Student: The target is a pyridine nucleotide-disulfide oxidoreductase from Actinomycetes.

Target sequence: MTVKGSDLRDLLASSLPDPTLVLVEGRVEVVQVDDLDTDAYRGALLLVSRQELLGRGVREDSTDHELEQQAAAVSTAVNELGG

Starting nanobody: QVQLVESGGGLVQPGGSLRLSCAASGFRFGFNSMNWVRQPPGKGLEWVSGITPIGLLKTYADSVEGRFTIIRDNDKKMVYLQMTSLKTEDTAVYYCAKDKNYAGGNFGNLDYFESEGQGTQVTVSS

Co-folded model of the target and the binder:
Amino acid sequence: MTVKGSDLRDLLASSLPDPTLVLVEGRVEVVQVDDLDTDAYRGALLLVSRQELLGRGVREDSTDHELEQQAAAVSTAVNELGG
Amino acid sequence: QVQLVESGGGLVQPGGSLRLSCAASGFRFGFNSMNWVRQPPGKGLEWVSGITPIGLLKTYADSVEGRFTIIRDNDKKMVYLQMTSLKTEDTAVYYCAKDKNYAGGNFGNLDYFESEGQGTQVTVSS
């Protein structure tokens, strides 16, 4: 599974409160944190929050290239968690 | 329901190394940032280190940066603190703590952490 720079752009641009990027049923989605305990996200994997990305130095105006690098880091971290 | 069980503490000489472990259960481990906090003798709690749900961000108090490494293993529901170059000032009871909210990111703010364990004693002495 591969997280794309566009997924991070969507996360950064989200109007949801406390948005998080999750993997659920093979899809990468942006979800507000308060919905993570609902049935729709019971099997979800939490990848990264917008707050975490900002804490890593990513900005809302980061270039597409910078976001592609961050997406690769996310994808690598997920693969290393359980292979 | 939430359980955090720390282990791996002991007596070590200055300059030595220890690895602390924290076994977690009773919550969705992969959804929470995890933290180490410590209580030196006769003092209050101080935050030591934190790690985000998939390990993308690891943060450290200035006093331990470069010497301690936080690690998580989500398959085993474990958090570790690898300590090197230990100093007498590192003597404390060490606790594992989770952020109260999913995702986390409140590193350094003890009001947002939850600890259920008894801690593990680290003593650095000649």

Tutor: Every structure and outcome here is a computed prediction, not a laboratory measurement.

Student: Binder L57 grazes target E52, G55 and R56. What is the predicted effect of L57I on binding?

Tutor: Neutral. Isoleucine settles against target E52 and R56 without apparent benefit. The starting design remains the reference, our best so far.

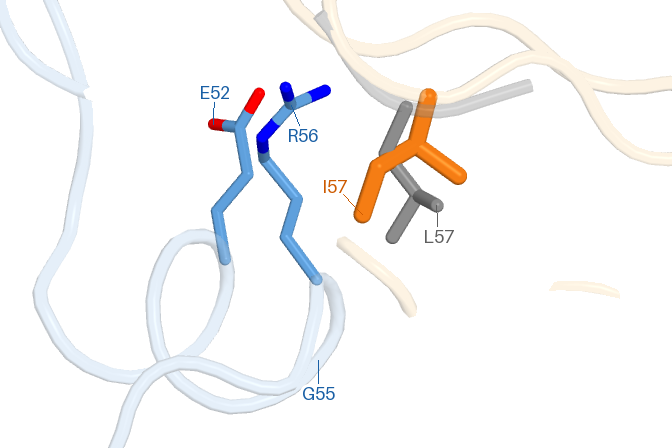
L57I beside target E52, G55 and R56, with the old side chain gray, the new one orange and target residues blue. In every panel, a dashed line is a polar contact in that particular model; the text counts only contacts that most of the models share.

Student: Binder R28 hydrogen-bonds to the target backbone at L36, Y41 and R42 and salt-bridges D37. Binder I54 contacts target L47, A77 and L81, while binder Y102 lies against target V33, L36 and D37, hydrogen-bonding to the last. Where does R28S+I54V+Y102R stand?

Tutor: Far behind the reference, with no reliable predicted placement. Serine probably cannot reach arginine's partners, but the swaps' effects are entangled.

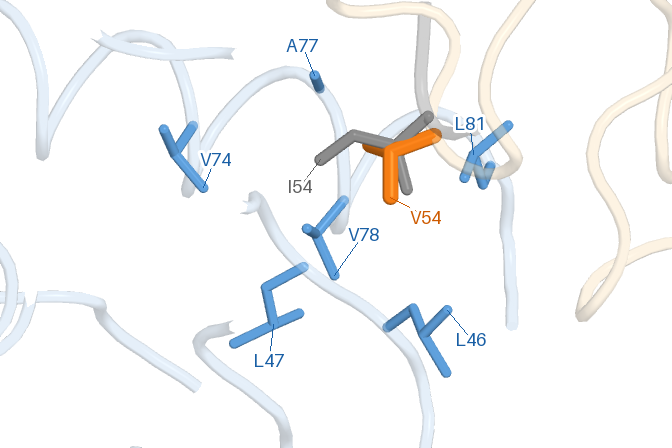
I54V near target L47, A77 and L81.

Student: Binder F31 contacts target L36, A44, L45 and L46. Binder L56 meets target V48, E52, R56, A73, V74 and A77, and binder A103 skims target T20, L46 and S49. Is F31E+L56M+A103F expected to bind worse?

Tutor: Yes, far worse, and its pose is uncertain. Putting glutamate's charge in a greasy patch is one possible cause.

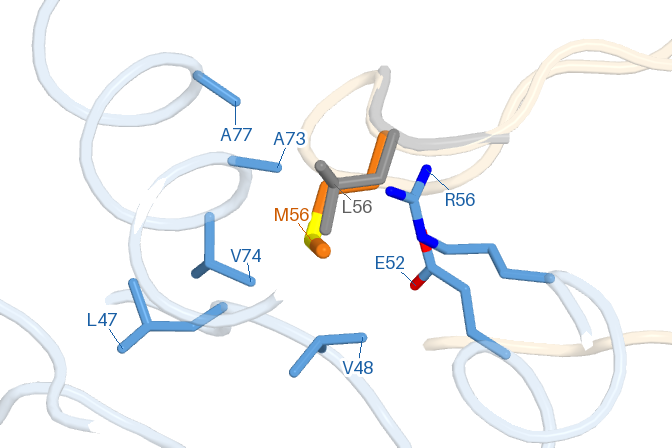
L56M, overlaid on the earlier pose, near target A73, V74 and A77.

Student: Binder G30 brushes target L46. Is R28I+G30Y+L56M, which also changes the salt-bridging arginine and that well-surrounded leucine, likely to reinforce the interaction?

Tutor: No, it is likely undermined severely. No dependable pose emerges, so contacts cannot identify the culprit.

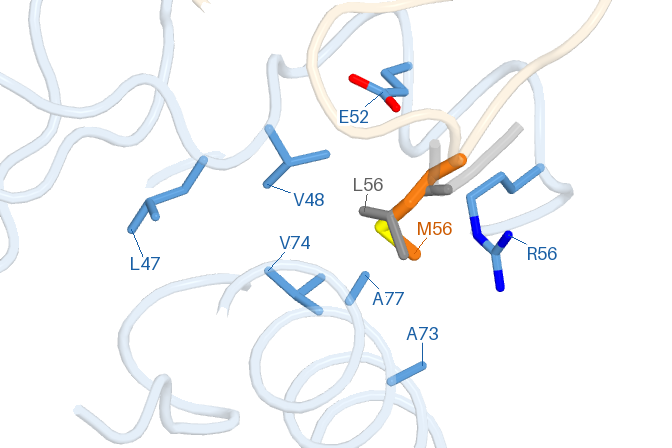
L56M among target V48, E52, R56 and V74.

Student: Up, down or flat: how does I54F alone, at the target's L47, A77 and L81 patch, affect predicted binding?

Tutor: Sharply down. The binder has no convincing placement, perhaps because the ring is too bulky for this spot.

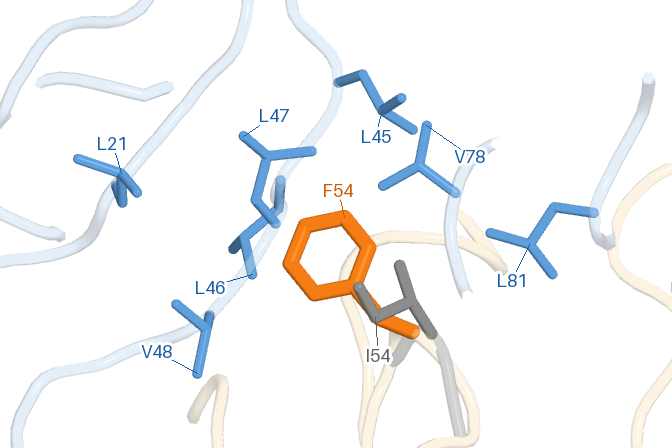
I54F, overlaid on the earlier pose, near target L47, V78 and L81.

Student: And the predicted effect of I54T, at the same patch?

Tutor: Negative. Threonine hydrogen-bonds to target E52 but abandons the hydrophobic contacts, and binder R28 loses its salt bridge. A polar bond seems a poor substitute for that packing.

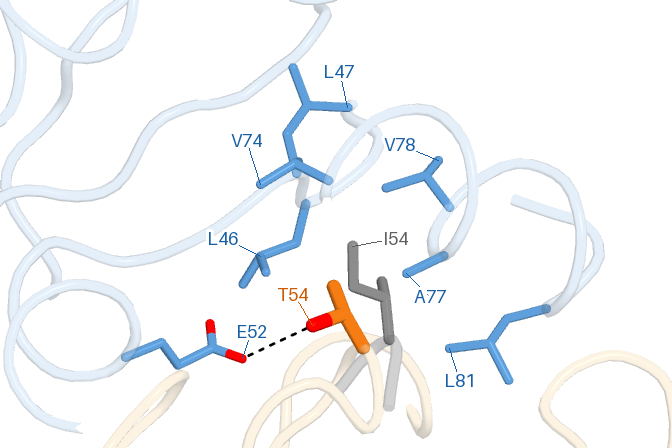
I54T with target L47, E52, A77 and L81.

Student: Binder Y102 touches target V33, L36 and D37. Where do the predictions place Y102M?

Tutor: Behind the reference. Methionine still meets target L36 and D37 but loses V33 and the hydrogen bond, suggesting that tyrosine's ring or hydroxyl matters.

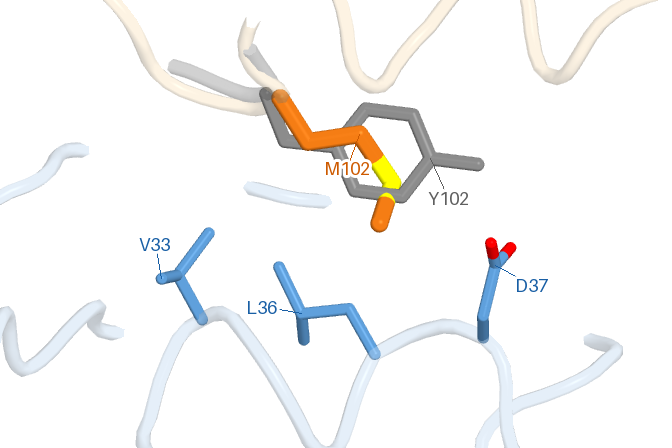
Y102M beside target V33, L36 and D37.

Student: Back to binder L57, loosely touching target E52, G55 and R56. Is the L57Q variant expected to bind worse?

Tutor: No, better, and it becomes the reference. Glutamine only grazes target E52 and R56, while binder L56 loses target A77. These contacts do not explain the gain.

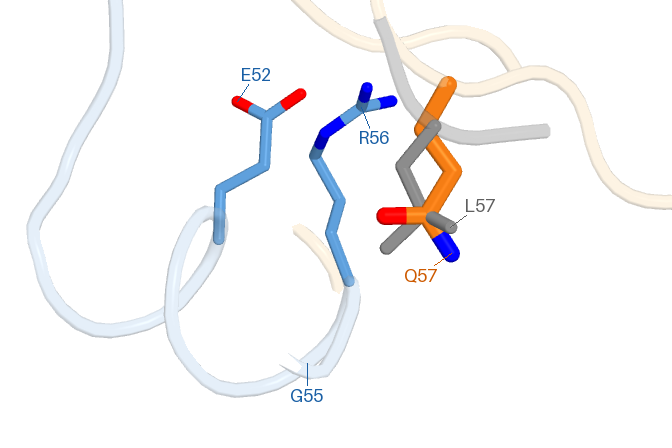
L57Q near target E52, G55 and R56.

Student: Binder F31 and P53 both rest on target L46, and binder I54 on the patch around target L47. Is F31M+P53A+I54L likely to strengthen the interaction?

Tutor: No, it is likely much weakened. Methionine loses target A44, alanine hardly reaches L46, and leucine misses L81. Thinner hydrophobic packing may outweigh the contacts gained by binder L56 and Q57.

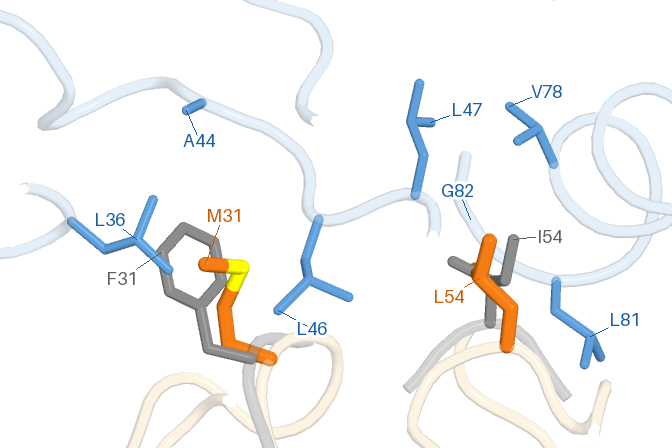
I54L and F31M with target L36, A44, L46, L47 and L81.

Student: Take I54L alone, replacing the isoleucine against target L47, A77 and L81. Is predicted binding up, down or flat?

Tutor: Down. Leucine keeps those partners and adds target V78, while binder L56 trades target E52 for A77. Isoleucine's shape may fit better here, since touching more residues does not guarantee a better fit.

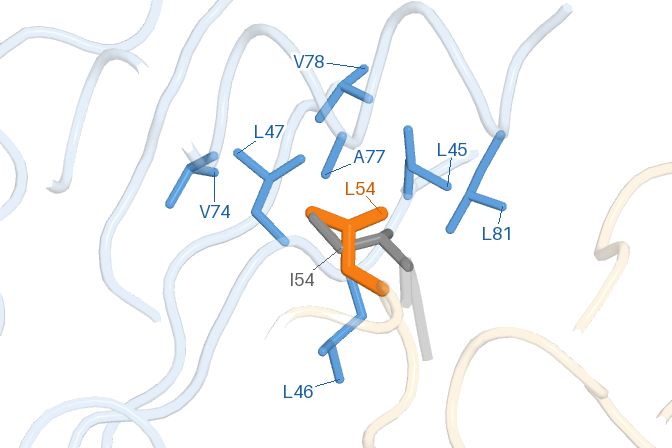
I54L among target L47, A77, V78 and L81.

Student: What is the predicted effect of Y102P, replacing the tyrosine that hydrogen-bonds to target D37?

Tutor: Strongly negative. Proline only skims target V33 and L36 and loses D37, although binder A103 now meets target L46. Proline probably lacks the reach and may distort the loop.

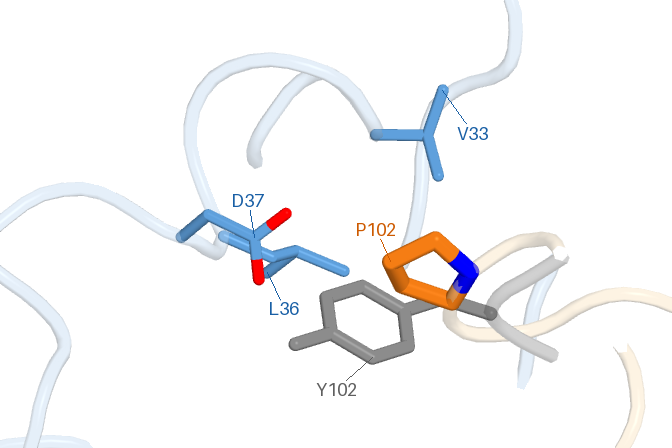
Y102P beside target V33, L36 and D37.

Student: Binder R28 and Y102 both engage target D37, and binder P53 leans on target L46. Where does R28F+P53I+Y102R stand?

Tutor: Far behind the reference in the predictions, without a trustworthy pose. Phenylalanine cannot supply arginine's side-chain hydrogen bonds, though any of these swaps could contribute.

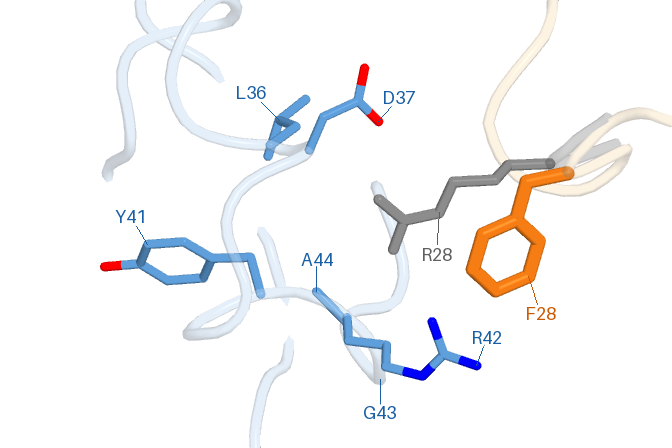
R28F, overlaid on the earlier pose, near target L36, D37, Y41 and R42.

Student: Is Y102R alone, facing target V33, L36 and D37, expected to bind worse?

Tutor: Yes, far worse. The new arginine touches target V33 and salt-bridges D37, but loses L36, and binder R28 loses its own bridge. The arginines may compete for one carboxylate.

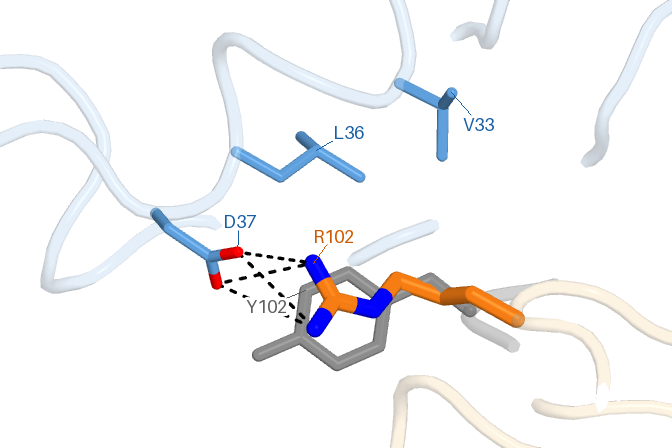
Y102R beside target V33, L36 and D37.

Student: Binder F31 sits against target L36 and A44 through L46, binder I54 against target L47, A77 and L81, and binder Q57 grazes target E52 and R56. Is F31Y+I54L+Q57W likely to reinforce binding?

Tutor: Yes, it is likely reinforced, making this the reference. Tyrosine hydrogen-bonds to the target's A44 backbone, leucine contacts L47 and A77, and tryptophan covers E52, G55 and R56. Binder N106 gains a hydrogen bond to target Q51, while binder R28 loses those to target Y41 and R42. Since I54L alone hurts, one or both aromatic swaps probably compensate.

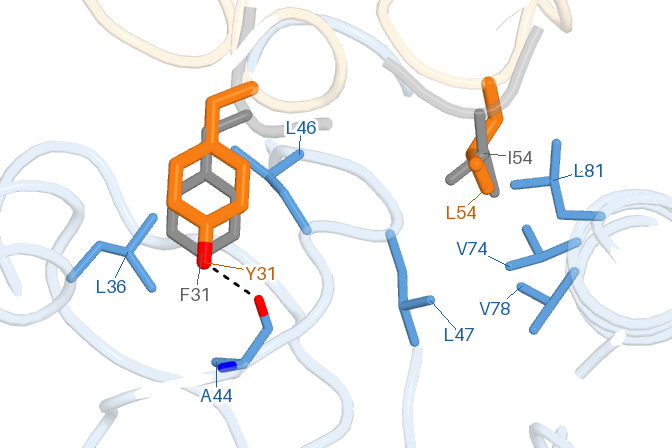
I54L and F31Y with target L36, A44, L46 and L47.

Student: Binder G105 scarcely reaches target Q51. Does G105V send predicted binding up, down or flat?

Tutor: Up, and this variant becomes the reference. Valine nestles against target Q51 and E52, plausibly filling space that glycine leaves empty. The gain comes despite binder Y102 losing target V33 and binder N106 losing its hydrogen bond.

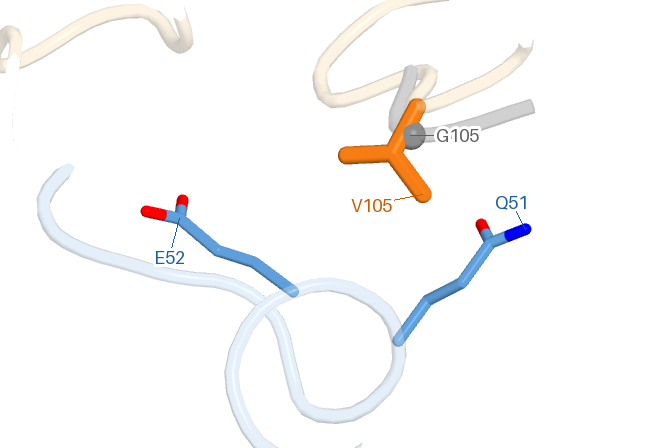
G105V beside target Q51 and E52.

Student: Binder L56 now contacts target A73, V74 and A77, binder W57 covers target E52, G55 and R56, and binder Y102 holds target L36 and D37. What is the predicted effect of L56Y+W57N+Y102L?

Tutor: Strongly negative, with no reliable placement. Crowding at binder position 56 or losing the other positions' aromatic rings could be responsible.

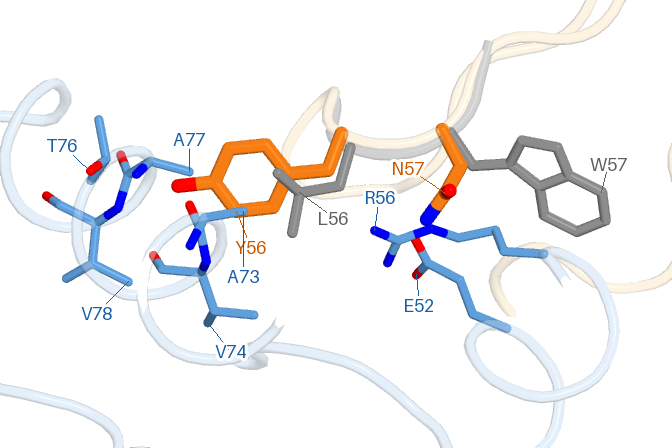
L56Y and W57N, overlaid on the earlier pose, near target E52, R56, A73 and A77.

Student: Binder A103 rests on target L46. Where does A103G stand in predicted binding?

Tutor: About level with the reference, so it is not kept. Glycine's backbone hydrogen-bonds to target S49, and binder Y102 and N106 regain their lost contacts. Losing alanine's packing and binder W57's contact with target E52 may offset that.

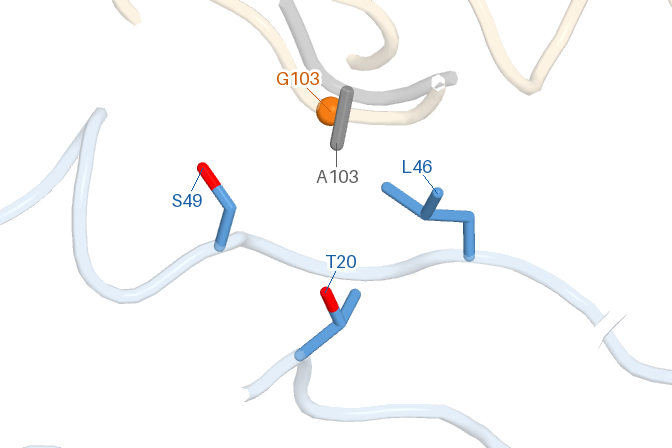
A103G near target T20, L46 and S49.

Student: Which design is best overall?

Tutor: The one carrying F31Y+I54L+L57W+G105V relative to the start. It is predicted to bind far better than the starting nanobody, with a confidently modelled interface.

Final sequence: QVQLVESGGGLVQPGGSLRLSCAASGFRFGYNSMNWVRQPPGKGLEWVSGITPLGLWKTYADSVEGRFTIIRDNDKKMVYLQMTSLKTEDTAVYYCAKDKNYAGVNFGNLDYFESEGQGTQVTVSS

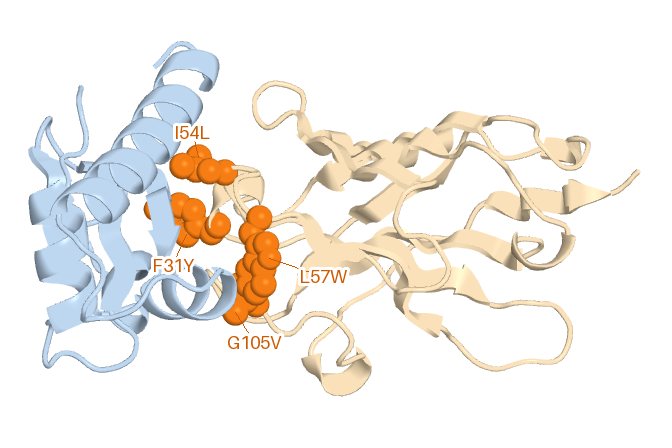
The final complex, with the target pale blue, the binder pale orange and side chains that differ from the start as orange spheres.

Student: What does this target want from a binder?

Tutor: The predictions favor hydrophobic packing flanked by polar anchors. Binder position 31 suits an aromatic ring against target L36, A44 and L46, with binder P53 also on L46. Binder positions 54 and 56 suit medium aliphatic side chains against target L47 and the helix bearing A73 through L81. Leucine at 54 survives in combination, though isoleucine wins the direct comparison.

For anchors, they favor binder R28 and Y102 around target L36 and D37, while binder T52, never varied, hydrogen-bonds to target E52. Valine at binder 105 helps beside target Q51 and E52. Binder 57 is more permissive: glutamine helps alone, and tryptophan belongs to a favorable combination.

They disfavor phenylalanine or threonine at binder 54, and methionine, proline or arginine at 102. Every variant replacing binder R28, P53 or L56 also fares much worse, although those swaps never appear alone.